# Antibody Fv substitutions against a carboxypeptidase regulatory-like domain-containing protein

This site on a carboxypeptidase regulatory-like domain-containing protein poses a mixed chemical problem. A binder has to accommodate positively charged arginines and lysines, cover nonpolar prolines and leucines, and satisfy backbone hydrogen-bonding groups along stretches of loop. All structures and outcomes here are in silico predictions, with binding judged by a model's score for the interface and never measured.

Target sequence: MLRRALVFRSLSIAISVAAFGCGGAADGPPREPVYGAVTFDGKPLEKGLITFTPANGGELVVSGLILDGQFSLTREEGPGLGPHRVDIWSKQATGRILPNPDDPGNPVPEQKEVIPPQFNINSRLAADVAQGGDNKFDYDLRPAAGTAKKLALKSKR

Starting Fv: VH: QVQLVQSGAEVKKPGASVKVSCKASGYTFIDHMLNWMRQAPGQGLEWMGMIQGLMGYATYADKFQGRVTFTLDTSISTAYMELSRLRSDDTAVYYCARIEKLTVFAEVPAIWGQGTLVTVSS VL: DVVMTQSPLSLPVTLGQPASISCRSSQSNKNQNVVIIYHWYLQKPGQSPQLLIYEVSKRASGVPDRFSGSGSGTDFTLKISRVEAEDVGVYYCMQDYGGVLTFGQGTKLEIK

Folding the sequences together gives this model.
């Protein structure tokens, strides 16, 4: 153990003091509140999910609800510091009802993701979360010209 | 081993359509996205768009919107690109490529088909 | 309307000598909380393109360490410390902006 303080006979009580310095006010990585607005095709996204995934190797993945175009995660719910990838999802019922093999008497509504993959599966949306800053992130989801939605289809040649 | 095998060369007249196939093997087809690119003779690469395997969502480059359609046949692990109203400047080698996720943000066309030459001449 | 500009477009190199290719994007990162990402591809004669460098500076699997990438902002550079015969082909930089891909014009590397 080459702790410089140990070798340096300075009154380097440092080793002992360091041991006594353990004990903090915070446990775990620091989190920050985040909030903002989400629009889709120029209108507030009525209902959805926003997910924050660290881009710098961190493991703290957090999600929040989008309601009436707004999301808000408290400090206790929010992401860690630094850059994050942001994914936005909004599953909506198609109007069709599917069989439920686990409970045949209770069929379930079919749901379909309506947000294009450029904003979730292969998202480039980002949030750089700052300590003690105003972490407001707004996302205007306008599909690039030429973006089209398609259900996964049973094939015909 | 992951492979993408494309259909053979085609010769078309202006105004016609072409449909290029891209058959995938060695992976779970619906778990990955495919990109389509083209390369005119002696020219560089041009991105045409992408299609998501699970939901079939497609994104088209602006230049091709309205003329190109991507489709999937998941039962035979095959993707298709159809380009309509062909012009002589659509003469190119057309490529499909599978997207690979390398990092949180790096999702790149990394495994390419062999290419399909489409010649449009009167 | 993004343009990726490569320089030079033709690069004759003596075997064993270094090579350097520049790439400039007409579009800088801004203000939509969107990340712009840059990559390099090599297309050897008669072959499909292959990924060489991703995220500016990271080598793809199987790429020799004589290849390196660097840059920031809108200006990026690919370097080959000692060119080998197998390095012949066309090099493309590529921008990923919001999932939309734009390739540079290409740089043809030849052995002189």

Numbering runs sequentially along each chain and follows no antibody scheme. Each step is made from, and compared with, the parent: the best design up to that point.

## Heavy-chain p.Ala58Ile and light-chain p.Gly98Leu

Heavy-chain p.Ala58Ile with light-chain p.Gly98Leu is computed to be favorable, and both are carried forward. In CDR-L3, Gly98 only grazes the target, whereas leucine packs against target Gln118, Phe119, Arg124 and Ala144. In CDR-H2, Ile58 makes only marginal contact, as alanine does. The pose shifts, and heavy-chain Met55 meets target Ile121. Leucine filling empty space is a plausible explanation, but the two substitutions are not separated.

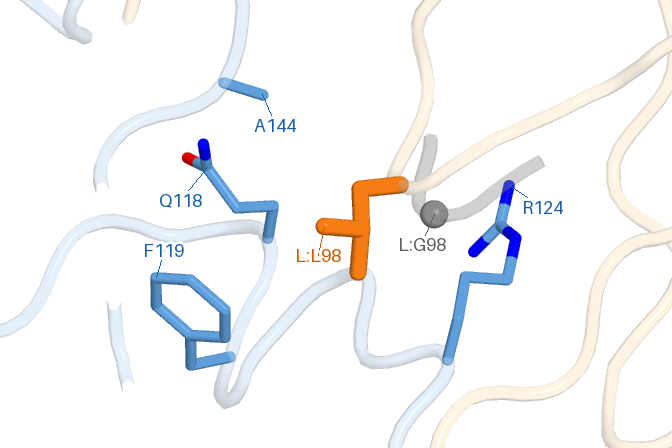
Light-chain p.Gly98Leu, with the old residue in gray, the new side chain in orange and target Gln118, Phe119, Arg124 and Ala144 in blue. Each close-up shows one of several predicted models, with close polar atoms joined by dashes; the text follows the consensus of the predictions, so the two can differ.

## Heavy-chain p.Gly56Glu

The CDR-H2 substitution p.Gly56Glu is superior by the score and joins the parent. Glycine skims the target's C-terminal segment, while glutamate forms a backbone-to-backbone hydrogen bond with target Leu151 and rests against Leu153. The pose moves again, bringing heavy-chain Tyr57 onto target Pro116. The benefit may come from better seating of the loop rather than from the charge itself.

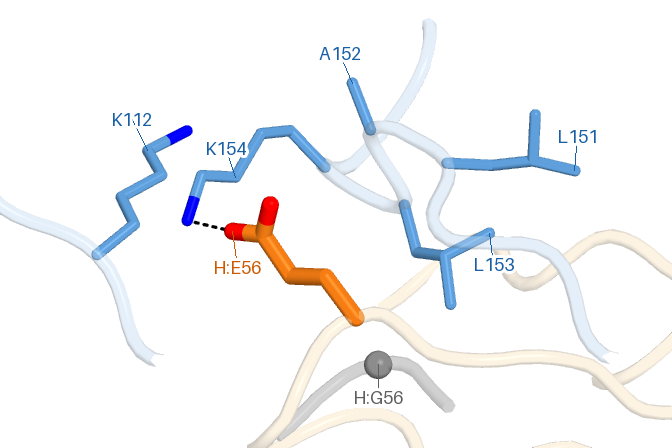
Heavy-chain p.Gly56Glu with target Lys112 and Leu151 through Lys154.

## Heavy-chain p.Gly53Pro and light-chain p.Ile37Leu

Together, heavy-chain p.Gly53Pro and light-chain p.Ile37Leu are computed to be favorable, and both are kept. In CDR-L1, leucine packs against target Arg124, which isoleucine hardly reaches. In CDR-H2, Gly53 brushes target Leu153 and proline has no consistent contact, so any effect there may be on loop shape. Heavy-chain Phe105 leaves target Ala55, and heavy-chain Glu107 loses its salt bridge to target Arg124. Neither substitution can be credited alone.

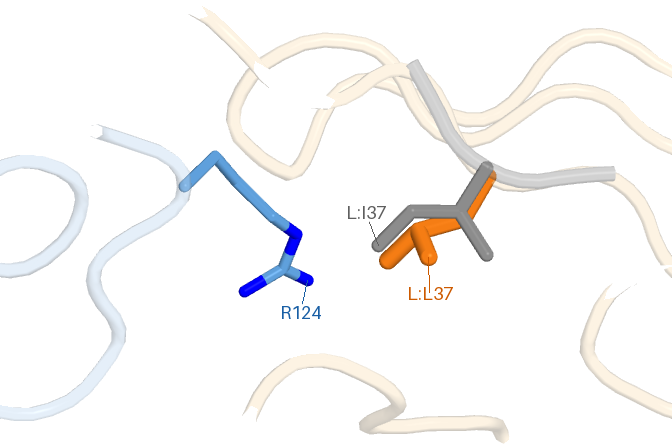
Light-chain p.Ile37Leu beside target Arg124.

## Heavy-chain p.Met33Arg

In CDR-H1, p.Met33Arg is computed to be unfavorable and is dropped. Arginine keeps methionine's packing against target Asn122 but places a positive charge near target Arg124, suggesting repulsion. Heavy-chain Met55 and Phe105 also lose contact with target Glu113 and Ala126, respectively, although heavy-chain Glu107 regains its salt bridge.

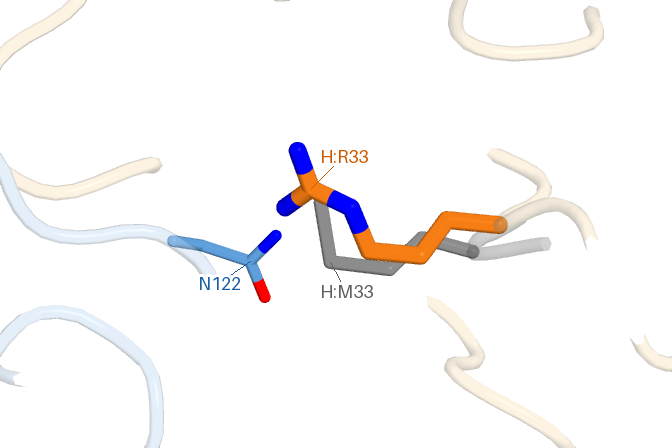
Heavy-chain p.Met33Arg beside target Asn122.

## Heavy-chain p.Pro53Asn and light-chain p.Asn33Arg

Heavy-chain p.Pro53Asn plus light-chain p.Asn33Arg is about level by the score, so the parent stands. In CDR-L1, arginine preserves the backbone pairing with target Ala126 and the packing against Tyr139. Its other hydrogen bond moves from the backbone of target Asp138 to that of Lys136, and it adds contact with Phe137. Heavy-chain Asn53 only grazes target Leu153. Both positions appear to tolerate change, at least in combination.

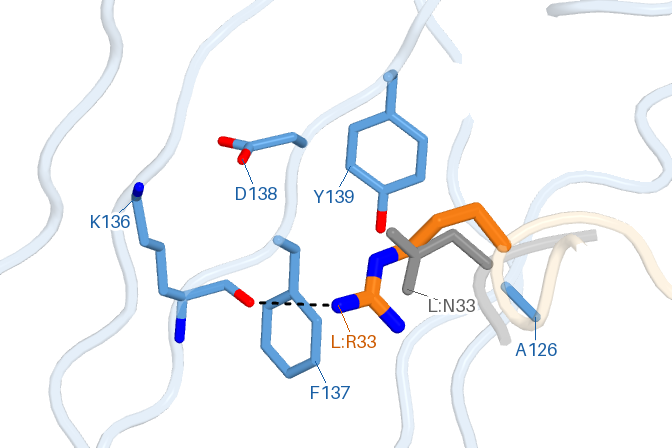
Light-chain p.Asn33Arg with target Ala126 and Lys136 through Tyr139.

## Heavy-chain p.Met55Val and p.Glu56Phe

The CDR-H2 pair p.Met55Val and p.Glu56Phe is computed to be roughly neutral and is not retained. Methionine spans target Glu113, Pro117 and Ile121, while the shorter valine reaches only Pro117. The parent's Glu56 now has a salt bridge to target Lys112 alongside its contacts with Leu151 and Leu153. Phenylalanine trades these for packing and backbone pairing with target Ala152. New contacts in the shifted pose, including heavy-chain Trp47 against target Thr147, may offset the losses.

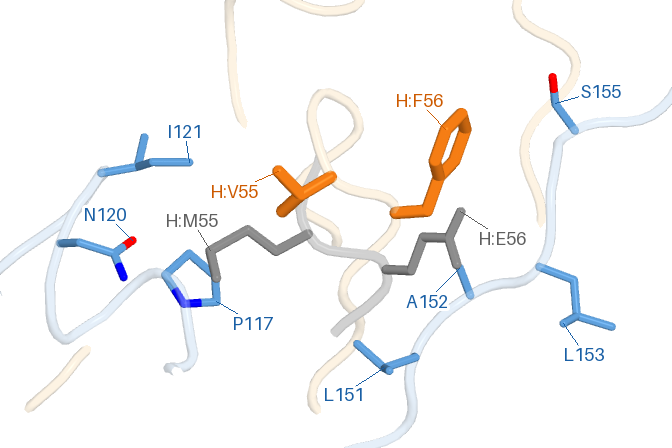
Heavy-chain p.Met55Val and p.Glu56Phe with target residues including Pro117, Ile121 and Ala152.

## Heavy-chain p.Met55Phe and p.Ile58Thr

Combining p.Met55Phe and p.Ile58Thr in CDR-H2 is inferior by the score, leaving the parent unchanged. Of methionine's partners, phenylalanine keeps only target Ile121. The parent's Ile58 now pairs its backbone with target Lys149 and packs against Leu151, while threonine makes only glancing contacts. The pose shifts, and heavy-chain Gln52 loses its hydrogen bond to target Asn122. Either substitution could be unseating the loop.

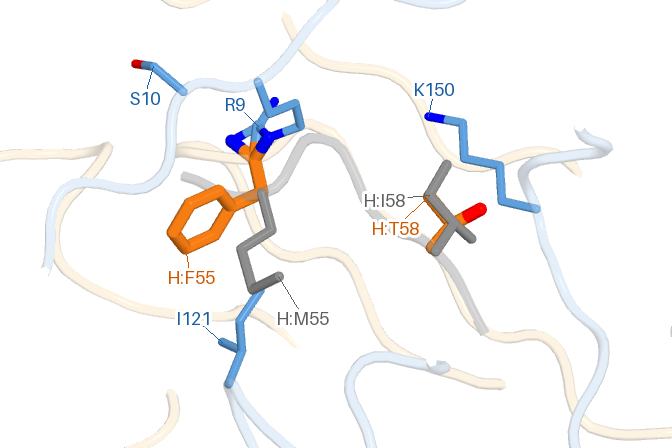
Heavy-chain p.Met55Phe and p.Ile58Thr, with the old binder laid onto the new pose, near target Arg9, Ser10, Ile121 and Lys150.

## Heavy-chain p.Leu54Phe

The score is essentially unchanged by p.Leu54Phe in CDR-H2, and leucine stays. Leucine scarcely meets target Ile121, whereas the larger ring packs against it and against target Val7 and Arg9. Extra contact here does not translate into better predicted binding.

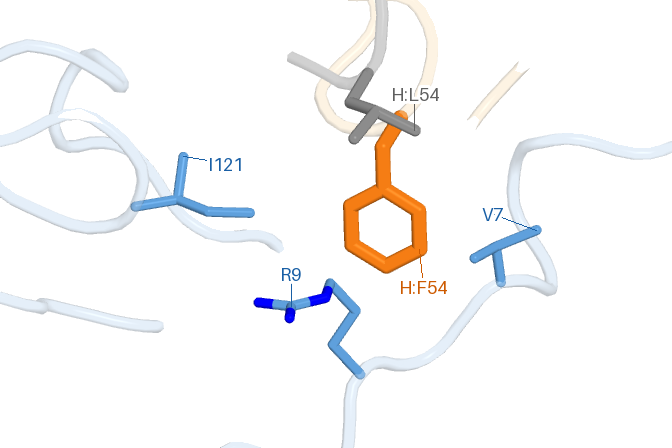
Heavy-chain p.Leu54Phe with target Val7, Arg9 and Ile121.

## Heavy-chain p.Met33Tyr and p.Ile58Ala

Heavy-chain p.Met33Tyr with p.Ile58Ala is computed to be unfavorable, and neither is kept. Tyrosine retains target Asn122 and adds Ile121, while alanine preserves isoleucine's contacts with target Lys149 and Leu151. These local contacts do not explain the result. The cost may lie elsewhere: despite some gains, heavy-chain Met55, Tyr57 and Glu107 lose packing against target Pro117, Pro116 and Asn122, respectively.

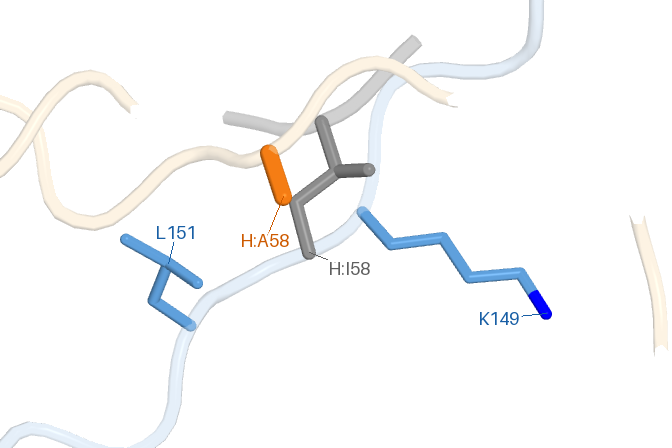
Heavy-chain p.Ile58Ala with target Lys149 and Leu151.

## Heavy-chain p.Phe105Tyr

In CDR-H3, p.Phe105Tyr is computed to be about neutral, so phenylalanine remains. Both rings lie against target Arg85 and Arg124. Tyrosine adds hydrogen bonds to the backbone of target His84 and Leu125 but gives up packing against Ala126. The new bonds may only repay that loss and the cost of taking a hydroxyl out of water.

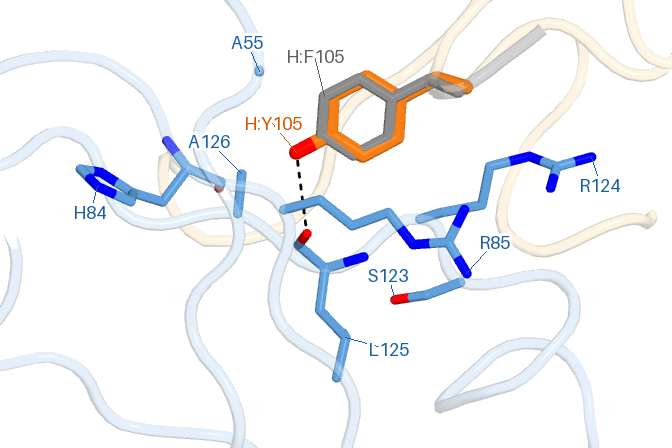
Heavy-chain p.Phe105Tyr with target residues including His84, Arg85, Arg124 and Leu125.

## Heavy-chain p.Ile58Ala and p.Glu107Pro

The variant carrying heavy-chain p.Ile58Ala and p.Glu107Pro is inferior by the score and is set aside. This time alanine loses the backbone bond to target Lys149 and most contact with Leu151. In CDR-H3, proline gives up glutamate's hydrogen bond and packing with target Asn122. Heavy-chain Phe105 and light-chain Leu37 also come off target Arg124, so the cost may be spread over several loops.

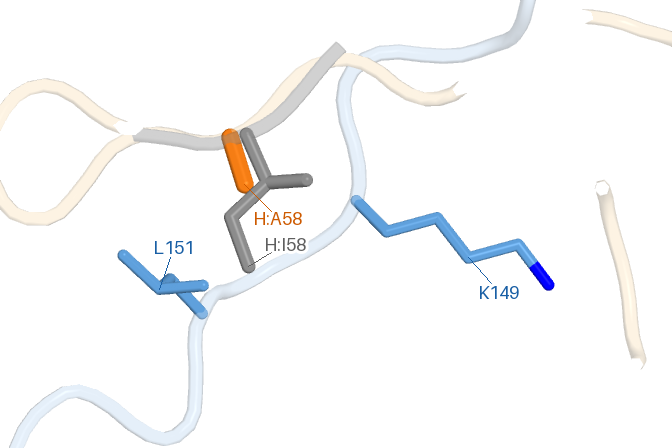
Heavy-chain p.Ile58Ala near target Lys149 and Leu151.

## Heavy-chain p.Ile58Thr and p.Glu107Tyr

Pairing heavy-chain p.Ile58Thr with p.Glu107Tyr is computed to be unfavorable, and the parent stands. Threonine contacts target Ala152 in place of Lys149 and Leu151. Tyrosine still packs against target Asn122, but hydrogen-bonds instead to Arg85 and the backbone of Ile121. Heavy-chain Gln52 loses its bond to target Asn122 as well. Every replacement of heavy-chain Ile58 fares worse, which suggests that it matters, though it is never changed alone.

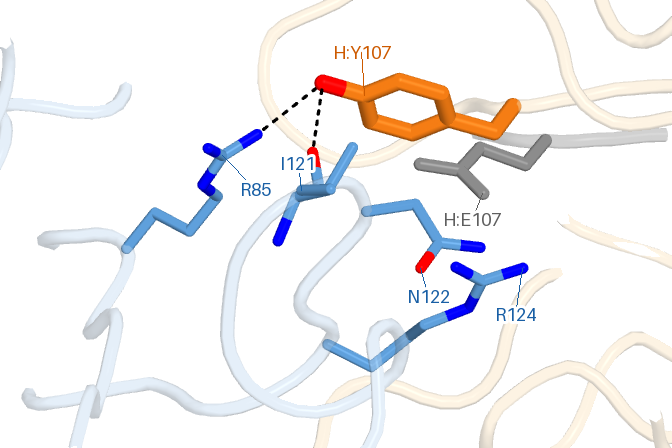
Heavy-chain p.Glu107Tyr with target Arg85, Ile121, Asn122 and Arg124.

## Heavy-chain p.Met33His and light-chain p.Val100Leu

By the score, heavy-chain p.Met33His with light-chain p.Val100Leu is inferior, and both are dropped. Histidine loses methionine's packing against target Asn122 and only brushes Ile121. In CDR-L3, leucine contacts target Ala144 as valine does, but nearby light-chain Leu98 stops packing against target Gln118 and Phe119. Either loss could contribute.

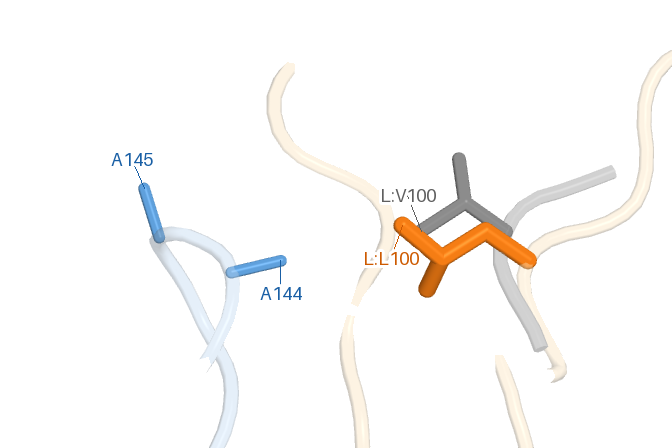
Light-chain p.Val100Leu with target Ala144 and Ala145.

## Heavy-chain p.Tyr57Asn and light-chain p.Asp96Glu

Heavy-chain p.Tyr57Asn with light-chain p.Asp96Glu is computed to be strongly unfavorable and is discarded. The CDR-H2 tyrosine covers target Pro116, Pro117 and Ala148, while asparagine keeps only Pro117. Heavy-chain Gln52 and Met55 both lose contact with that proline. In CDR-L3, glutamate preserves aspartate's salt bridge to target Arg124. Rings pack well against prolines, so losing the tyrosine is the likelier cause, though a cost from the longer acid cannot be excluded.

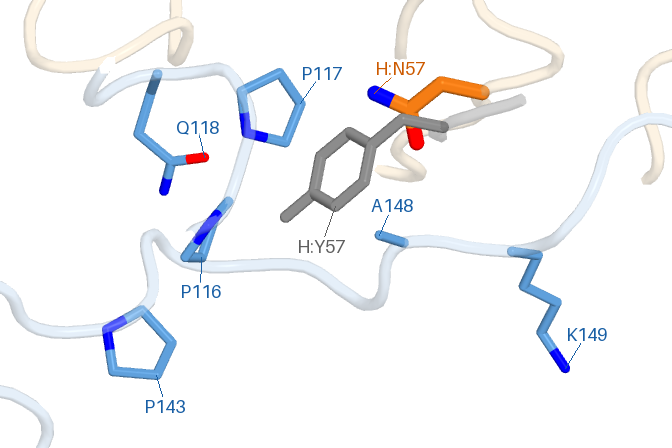
Heavy-chain p.Tyr57Asn with target residues including Pro116, Pro117 and Ala148.

## The resulting Fv and the needs of the site

The best design overall is the parent formed in the third step. It carries heavy-chain p.Gly53Pro, p.Gly56Glu and p.Ala58Ile with light-chain p.Ile37Leu and p.Gly98Leu. It is far superior to the start by the score, and its interface is predicted with confidence.

Final Fv: VH: QVQLVQSGAEVKKPGASVKVSCKASGYTFIDHMLNWMRQAPGQGLEWMGMIQPLMEYITYADKFQGRVTFTLDTSISTAYMELSRLRSDDTAVYYCARIEKLTVFAEVPAIWGQGTLVTVSS VL: DVVMTQSPLSLPVTLGQPASISCRSSQSNKNQNVVILYHWYLQKPGQSPQLLIYEVSKRASGVPDRFSGSGSGTDFTLKISRVEAEDVGVYYCMQDYLGVLTFGQGTKLEIK

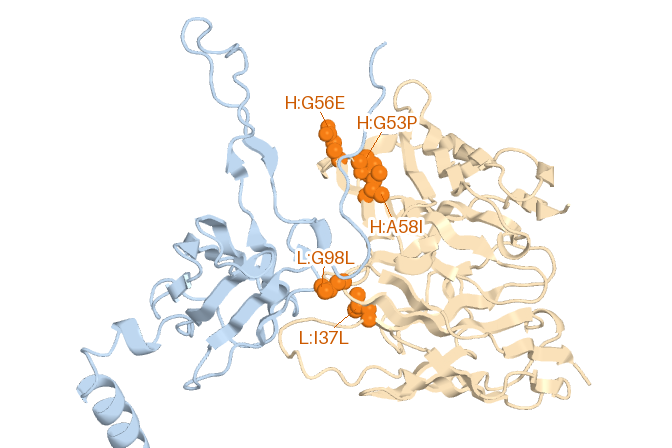
The whole final complex, with the target in pale blue, the binder in pale orange and side chains that differ from the start as orange spheres.

Around target Arg124, the predictions favor an acid at light-chain 96, leucines at light-chain 37 and 98, and an aromatic ring at heavy-chain 105, where phenylalanine and tyrosine serve about equally. Light-chain Asn33 and Val35 add backbone pairing with target Ala126 and Arg124. At target Asn122, the favored arrangement is a flexible, uncharged methionine at heavy-chain 33, with hydrogen bonds from heavy-chain Gln52 and Glu107.

In CDR-H2, the predictions favor an aromatic Tyr57 over target Pro116 and Pro117, and a nonpolar Ile58 against target Leu151. Heavy-chain 56 does better with glutamate than glycine, though its backbone pairing may matter more than its charge. Many of these preferences are inferred from paired substitutions.

The predictions argue against a positive charge at heavy-chain 33 and, less directly, against rings there or smaller side chains at heavy-chain 57 and 58. They give little reason to pursue contacts for their own sake: a ring at heavy-chain 54 brings no gain, nor does any variant that restores the salt bridge from heavy-chain Glu107 to target Arg124.